# Fitting an antibody to a helix-turn-helix domain

How does an antibody grip a surface where exposed aromatic rings sit among histidines, an acidic side chain and open backbone groups? It has to cover the greasy parts while leaving the polar ones a partner or access to water. That is the problem posed by this site on a helix-turn-helix type 11 domain-containing protein from Lachnospiraceae.

Target sequence: MDTAHRRMEIISILSVKRHITSRELAWELGVTMCTIHHDIFVLSFDYPIYTKPGCCGGVFITENYKPYTTCITSFLHYNK

Starting antibody Fv: VH: QVQLVQSGAEVKKPGSSVKVSCKASGGSLDLRYLSWVRQAPGQGLEWMGSIKLRIGYINYAQKFQGRVTITADESTSTAYMELSSLRSEDTAVYYCARWSDDSLAHWGQGTLVTVSS VL: DIQMTQSPSSVSASVGDRVTITCRASQGIVFFLNWYQQKPGKAPKLLIYAAYFLQSGVPSRFSGSGSGTDFTLTISSLQPEDFATYYCQQVQRGGTFGQGTKVEIK

Folding the sequences together gives this model.
């Protein structure tokens, strides 16, 4: 599975589960946790992904993000 | 090689505003994630705000909320930072910094803004 | 905002020394942390991104490690060109910097 496909699969998993650990992602995708961390870091440029430490932690994607467009200059509306 | 070129140095009076531009040049450019960071003389780096253009997300440091406005124009590959109600402690070098998945972090050359009466 | 506490504020060291700089986040950021080098009169330069990854063109004597809230930049054998100020930056929410660590020649 190439890098682009793997990163799209991560987004697909997060869109369904909302939350998953880096360890589970590494297991499901057959890669190291370091590879998953690199992927999540890069994906965070384009998707509302965040992480939390601890036993209830992991990788999250927010449901509250409403993409009004990727082609429009962003203004103040979102950051209020 | 991708370069970020910022507008030139400015001298401003207290109470006025400054708008610094940051233009990507030297190739096809992606302003997906861009930050504005300043550094007062002899001081450390201070984050002012960031923009993630693809998801329409702007985040301002709490200290600058209400005084700073970050905008971007994808058609000209140019980002802007406007800081209002200037005071002497806003004297600093202002940097833009960009992230992308193909070239990681790039910093502009910096723009000196001097606020003096 | 997530606060970043960096220590020490300065290090006096000799060429060949091992230098360790630490950074603590006020809340967990897991791996959303970058390290930068800045020389006088220059823009900062990225060394380490996502806590662990060496930026292309950065010498292998630089390494990053850490977990949760505690992160470390290590220079395994200090070289003359490494005398600079080093900053950590969290990028999980916004982009707050540590106060910086100046590495000086002894």
């Amino acid at each position: 599975m190439d890098t682009a496909h793997r990163r799209m699969e991560i987004i697909s998993i997060l869109s369904v589960k909302r939350h998953i650990t880096s360890r589970e992602l590494a297991w499901e995708l057959g890669v190291t946790m370091c590879t998953i961390h690199h992927d999540i870091f890069v994906l965070s440029f384009d998707y509302p992904i965040y992480t939390k430490p601890g036993c209830c932690g992991g990788v999250f994607i927010t449901e509250n993000y409403k993409p009004y467009t990727t082609c429009i200059t962003s203004f103040l509306h979102y950051n209020k | 090689q991708v370069q970020l070129v910022q507008s030139g140095a400015e001298v401003k009076k207290p109470g006025s505003s400054v708008k610094v531009s940051c233009k990507a040049s030297g190739g096809s450019l992606d302003l997906r994630y861009l930050s504005w960071v300043r550094q007062a003389p002899g001081q450390g780096l201070e984050w002012m705000g960031s923009i993630k253009l693809r998801i329409g997300y702007i985040n301002y440091a709490q200290k600058f909320q209400g005084r700073v406005t970050i905008t971007a124009d994808e058609s000209t590959s140019t980002a802007y930072m406007e800081l209002s109600s200037l005071r002497s402690e806003d004297t600093a070098v202002y940097y833009c910094a960009r992230w992308s998945d193909d070239s990681l972090a790039h910093w502009g050359q910096g723009t000196l803004v001097t606020v003096s009466s | 905002d997530i606060q970043m506490t960096q220590s020490p504020s300065s290090v006096s060291a000799s060429v060949g020394d091992r230098v360790t700089i630490t950074c603590r986040a006020s809340q967990g950021i897991v791996f959303f942390l970058n390290w930068y080098q800045q020389k006088p009169g220059k823009a900062p330069k990225l060394l380490i991104y996502a806590a662990y990854f060496l930026q292309s063109g950065v010498p292998s004597r630089f390494s990053g490690s850490g977990s949760g809230t505690d992160f470390t930049l290590t220079i395994s054998s200090l070289q003359p060109e490494d005398f600079a100020t080093y900053y950590c930056q969290q990028v999980q929410r916004g982009g707050t910097f540590g106060q910086g660590t100046k590495v000086e020649i002894k």

Every structure and binding outcome here comes from computation, not measurement. Numbering is sequential along each chain. Antibody residues are marked VH or VL, and unmarked residues belong to the target. Each step builds on the current lead, initially the starting Fv.

## VH Ile55 to Asp, VL Tyr49 to Ile, VL Phe53 to Tyr

VH Ile55 rests against Asp46 and Tyr47, and VL Phe53 against Cys34 and His38. VL Tyr49 covers His38 and Phe41, hydrogen-bonding to the histidine. Would these replacements change binding?

Yes, it is predicted to be far weaker. No reliable pose emerges, and the starting design stays. An acid beside Asp46 may be repelled, but no replacement can be singled out.

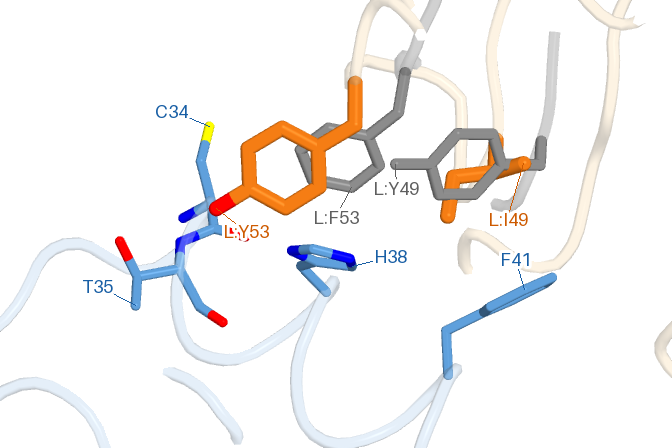
VL Phe53 to Tyr and VL Tyr49 to Ile near Cys34, His38 and Phe41, with old side chains gray, new ones orange and target residues blue. Each close-up shows one of several predicted models, with close polar atoms joined by dashes; the discussion ignores those that don't recur across predictions.

## VH Ile51 to Leu, VH Gly56 to Asn, VH Ile58 to Gly

In CDR-H2, VH Ile51 has no lasting target contact, VH Gly56 grazes Tyr68, and VH Ile58 brushes Phe75 and Leu76. Does this step leave binding unchanged?

Essentially yes, in the model, so the lead stays. The pose shifts, but none of the new residues holds the target, suggesting these positions are peripheral.

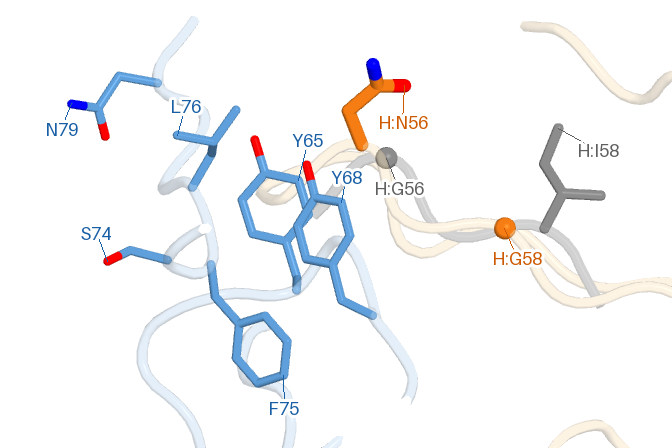
VH Gly56 to Asn and VH Ile58 to Gly near Tyr68, Phe75 and Leu76.

## VH Arg54 to Ala, VH Ile58 to Val, VL Ala50 to Phe

VH Arg54 forms a salt bridge with Asp46, VH Ile58 skims Phe75 and Leu76, and VL Ala50 sits against Phe41. Would these replacements help or hurt?

They are predicted to hurt badly, leaving no dependable pose. A lost charge pair and crowding at Phe41 are both plausible causes.

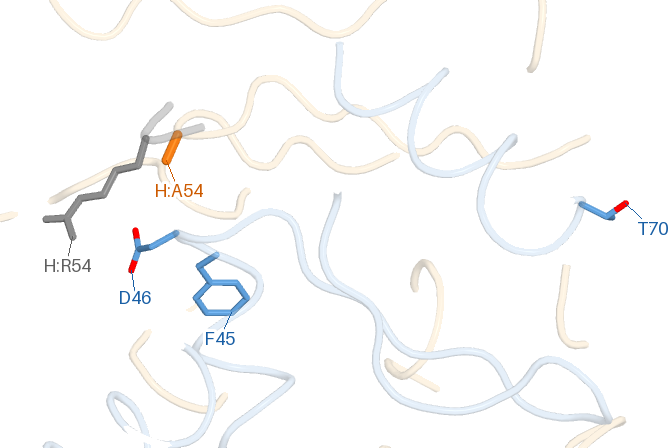
VH Arg54 to Ala near Phe45 and Asp46.

## VH Ile55 to Leu, VL Val30 to Asp, VL Gln92 to Tyr

VH Ile55 touches Asp46 and Tyr47, and VL Val30 lies along Thr51, Lys52 and Pro53. VL Gln92 rests on Thr51, hydrogen-bonding to its side chain and backbone. What happens to target engagement?

It is predicted to strengthen, and this becomes the current lead. In a shifted pose, VH Leu55 adds Pro48, VL Asp30 hydrogen-bonds to Thr51, and VL Tyr92 keeps the backbone bond. VL Phe31 loses Thr51, while VL Phe32 loses Ile40 and Ser44. The gains presumably outweigh the losses, though the credit cannot be divided.

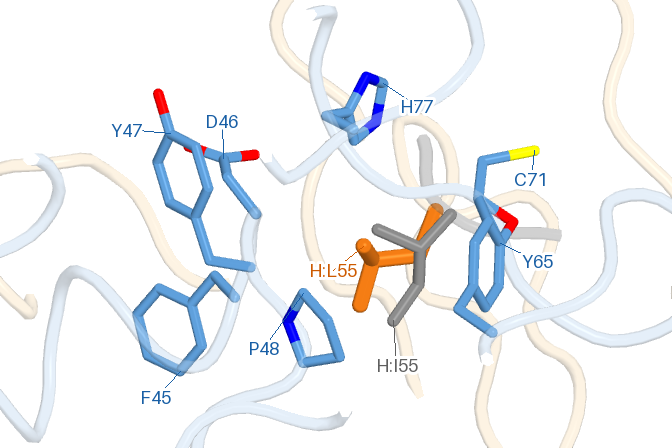
VH Ile55 to Leu near Asp46, Tyr47 and Pro48.

## VH Tyr33 to Leu, VH Trp99 to Phe, VL Tyr52 to Lys

VH Tyr33 meets Phe45, VH Trp99 spans Phe41 and Phe45, and VL Tyr52 touches Cys34 and hydrogen-bonds to His37. What's the verdict on replacing them?

Neutral: computed binding is about the same, and the lead stays. Both new VH residues touch only Phe45, and VL Lys52 grazes Cys34 and His37. A shift brings VH Leu104 onto Phe45, perhaps compensating.

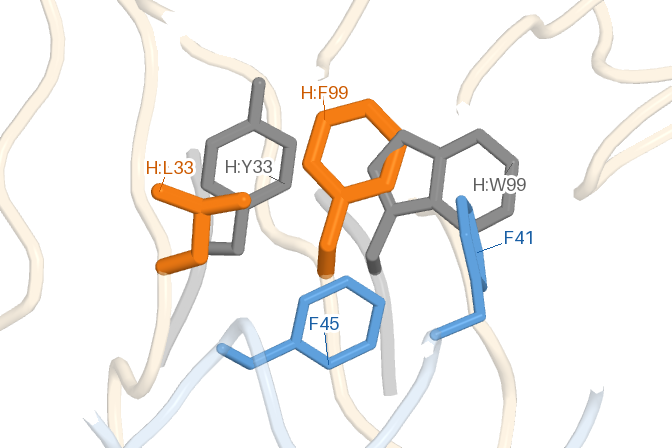
VH Trp99 to Phe and VH Tyr33 to Leu near Phe41 and Phe45.

## VL Asp30 to Phe

VL Asp30, in CDR-L1, hydrogen-bonds to Thr51. Is phenylalanine positive, negative or null for affinity?

Strongly negative, by prediction, with no trustworthy pose. Both valine and aspartate fit here, so the ring may simply be too bulky.

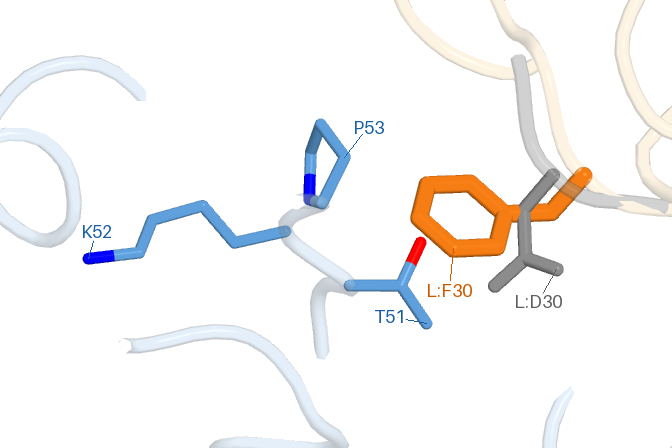
VL Asp30 to Phe near Thr51, Lys52 and Pro53.

## VL Ala50 to Lys

VL Ala50, in CDR-L2, nestles against Phe41. Would lysine make the antibody bind any differently?

Yes, far more weakly in the model, which finds no convincing pose. A long, charged chain probably cannot fit where a methyl group meets an aromatic ring.

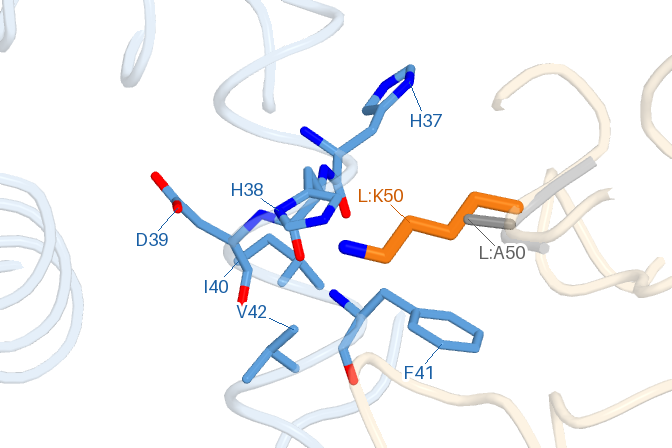
VL Ala50 to Lys, laid onto the earlier design's pose, near His37, His38 and Phe41.

## VL Phe31 to Gln, VL Phe32 to Met, VL Phe53 to Lys

VL Phe31 covers His37, Ile40 and Phe41; VL Phe32 touches Phe41 and Thr51; VL Phe53 meets Cys34 and His38. Is binding unchanged after this step?

No, predicted binding drops sharply, and the pose becomes uncertain. Removing three rings at once probably strips much of the cover from the target helix.

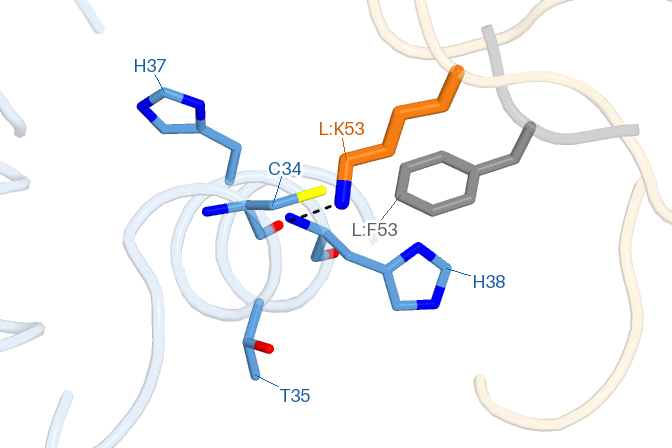
VL Phe53 to Lys near Cys34, His37 and His38.

## VL Phe31 to Val

VL Phe31 lies across His37, Ile40 and Phe41. Would valine alone help or hurt?

It is expected to hurt greatly, with no settled pose. Valine is still hydrophobic but probably too short to span these residues.

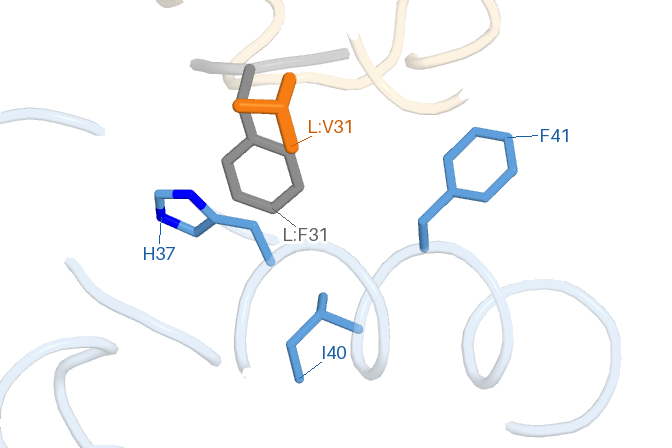
VL Phe31 to Val near His37, Ile40 and Phe41.

## VL Tyr92 to Leu

VL Tyr92, in CDR-L3, hydrogen-bonds to the Thr51 backbone. What does leucine do to engagement?

It weakens it, the model predicts. Leucine makes no lasting contact, although VL Phe32 regains Ser44 as the pose moves. Glutamine and tyrosine both support the backbone bond, so its loss is the likely cost.

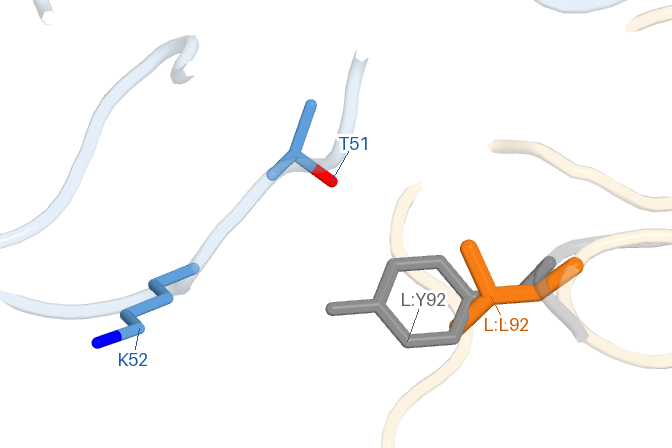
VL Tyr92 to Leu near Thr51 and Lys52.

## VL Tyr49 to Asn

The framework residue VL Tyr49 leans on His38 and Phe41 and hydrogen-bonds to His38. What's the verdict on asparagine?

Unfavourable, with weaker predicted binding. In a shifted pose, asparagine keeps the hydrogen bond and the Phe41 contact but loses the packing against His38, suggesting that the ring itself contributes.

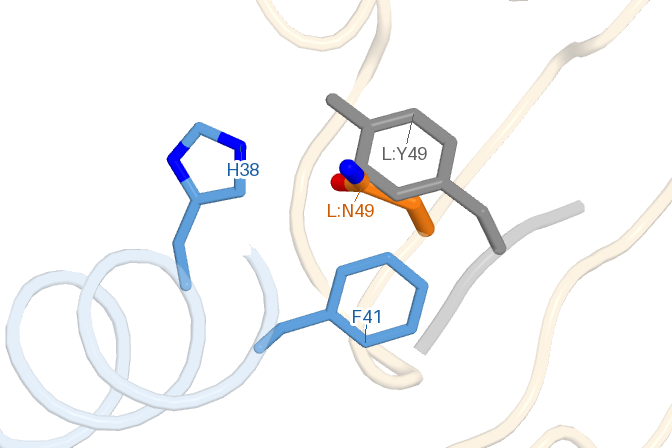
VL Tyr49 to Asn near His38 and Phe41.

## VL Phe32 to Val

VL Phe32 bridges Phe41 and Thr51. How does valine rate for affinity?

Strongly negative in the computation, with no reliable pose. A short, branched side chain probably cannot reach both helix and strand.

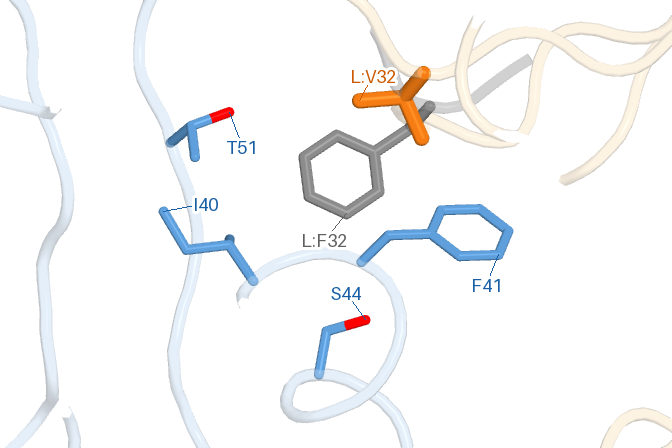
VL Phe32 to Val near Ile40, Phe41, Ser44 and Thr51.

## VL Asn34 to Tyr

VL Asn34, in CDR-L1, only brushes Phe41. Would tyrosine change binding?

Yes, it is predicted to be weaker. Tyrosine does settle against Phe41, and the pose shifts. The added contact does not explain the decline, though the bulk may disturb the surrounding fit.

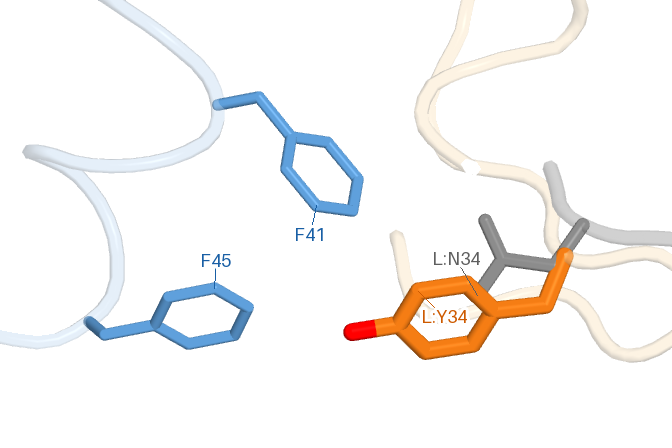
VL Asn34 to Tyr near Phe41 and Phe45.

## VL Phe32 to Trp

VL Phe32 contacts Phe41 and Thr51. Does tryptophan leave binding unchanged?

No, predicted binding rises, making this the current lead. VL Trp32 keeps both contacts, adds Ile40 and Ser44, and hydrogen-bonds to Thr51. As the pose adjusts, VL Phe31 trades Phe41 for Thr51, and VH Arg54 loses its packing against Asp46. The trend from valine through phenylalanine to tryptophan suggests that this space rewards a broad ring.

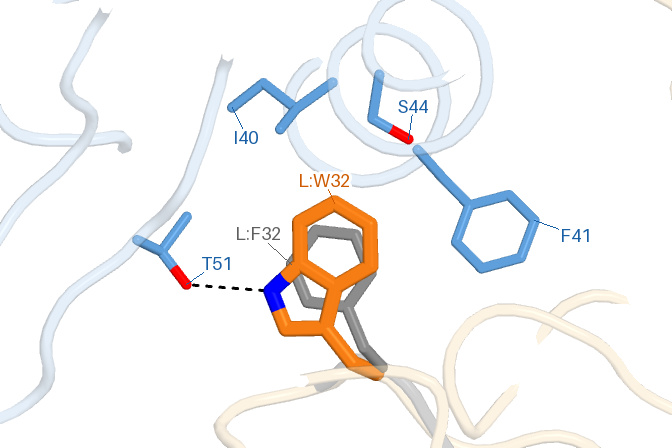
VL Phe32 to Trp near Ile40, Phe41, Ser44 and Thr51.

## VH Asp101 to Glu

VH Asp101, in CDR-H3, touches Val42. Would a longer acid help or hurt?

Neither, really, by prediction, so aspartate stays. Glutamate keeps Val42 and forms a salt bridge with Arg7 in a shifted pose. The cost of shedding water and immobilising flexible chains may cancel that gain.

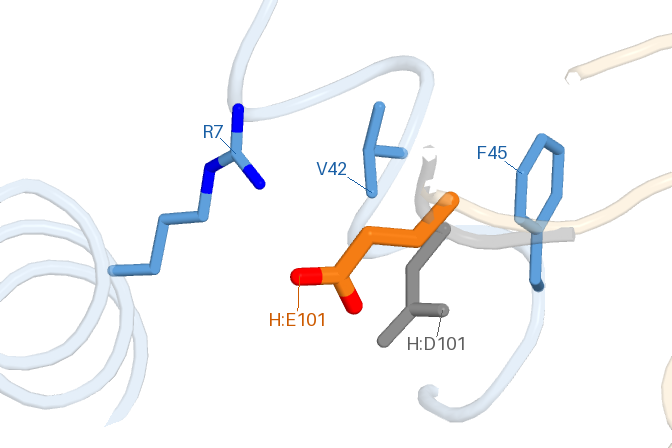
VH Asp101 to Glu near Arg7 and Val42, with the old binder laid onto the new pose.

## VH Asp30 to Ser

VH Asp30, in CDR-H1, has no consistent target contact. What follows for engagement with serine here?

Stronger engagement is predicted, and this becomes the current lead. Serine makes no lasting contact either, but the pose moves: VH Arg54 regains packing against Asp46, VH Arg32 loses it, and VH Asp101 approaches that like charge. These contacts do not clearly explain the gain, though less negative charge facing an acidic patch might contribute.

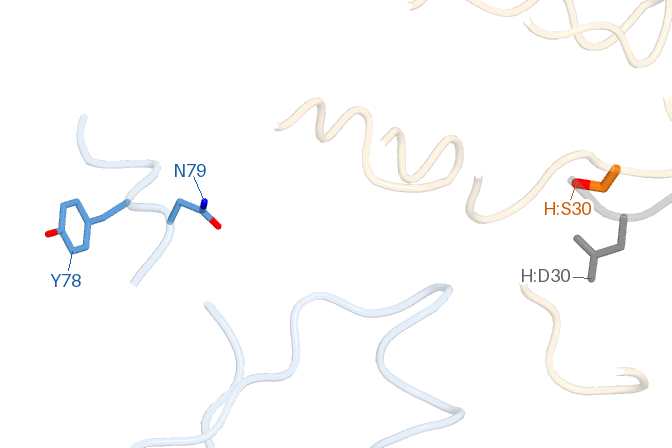
VH Asp30 to Ser, shown with Tyr78 and Asn79.

## VL Arg93 to Gln

VL Arg93, in CDR-L3, rests against Asn79. What's the verdict on glutamine?

Neutral: modelled binding hardly changes, and arginine stays. Glutamine loses the contact, which suggests it contributes little.

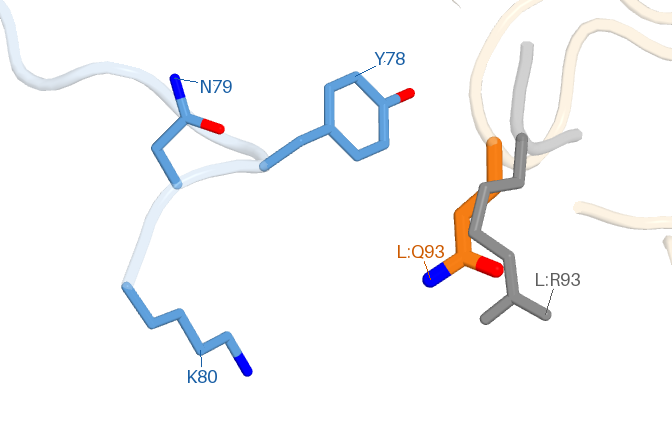
VL Arg93 to Gln near Tyr78, Asn79 and Lys80.

## What does this target want from a binder?

The best design carries VH Asp30 to Ser, VH Ile55 to Leu, VL Val30 to Asp, VL Phe32 to Trp and VL Gln92 to Tyr. It is predicted to bind far better than the starting Fv, with a confidently modelled interface.

Final sequence: VH: QVQLVQSGAEVKKPGSSVKVSCKASGGSLSLRYLSWVRQAPGQGLEWMGSIKLRLGYINYAQKFQGRVTITADESTSTAYMELSSLRSEDTAVYYCARWSDDSLAHWGQGTLVTVSS VL: DIQMTQSPSSVSASVGDRVTITCRASQGIDFWLNWYQQKPGKAPKLLIYAAYFLQSGVPSRFSGSGSGTDFTLTISSLQPEDFATYYCQQVYRGGTFGQGTKVEIK

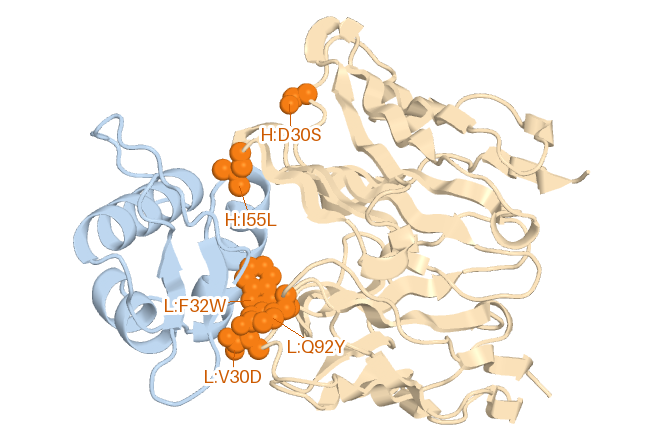
The final complex, with the target pale blue, the binder pale orange and side chains that differ from the start as orange spheres.

The predictions favor aromatic cover for the helix around Phe41: phenylalanine at VL 31, tryptophan at VL 32 and tyrosine at VL 49, with a small alanine at VL 50. Phe45 meets hydrophobic residues at VH 33, 99 and 104, where there appears to be more latitude, and VH Leu55 reaches Tyr47, Pro48 and Tyr65.

Around this core, they favor hydrogen-bonding partners for Thr51 at VL 30 and 92. The best design also keeps salt bridges from VH Arg32 and VH Arg54 to Asp46, and a hydrogen bond from VH Lys52 to the Ser44 backbone, though no step tests these alone.

They argue against shrinking the rings at VL 31, 32 and 49, adding bulk at VL 30, 34 or 50, and giving up the backbone bond at VL 92. An extra contact, even a salt bridge, does not by itself ensure better predicted binding.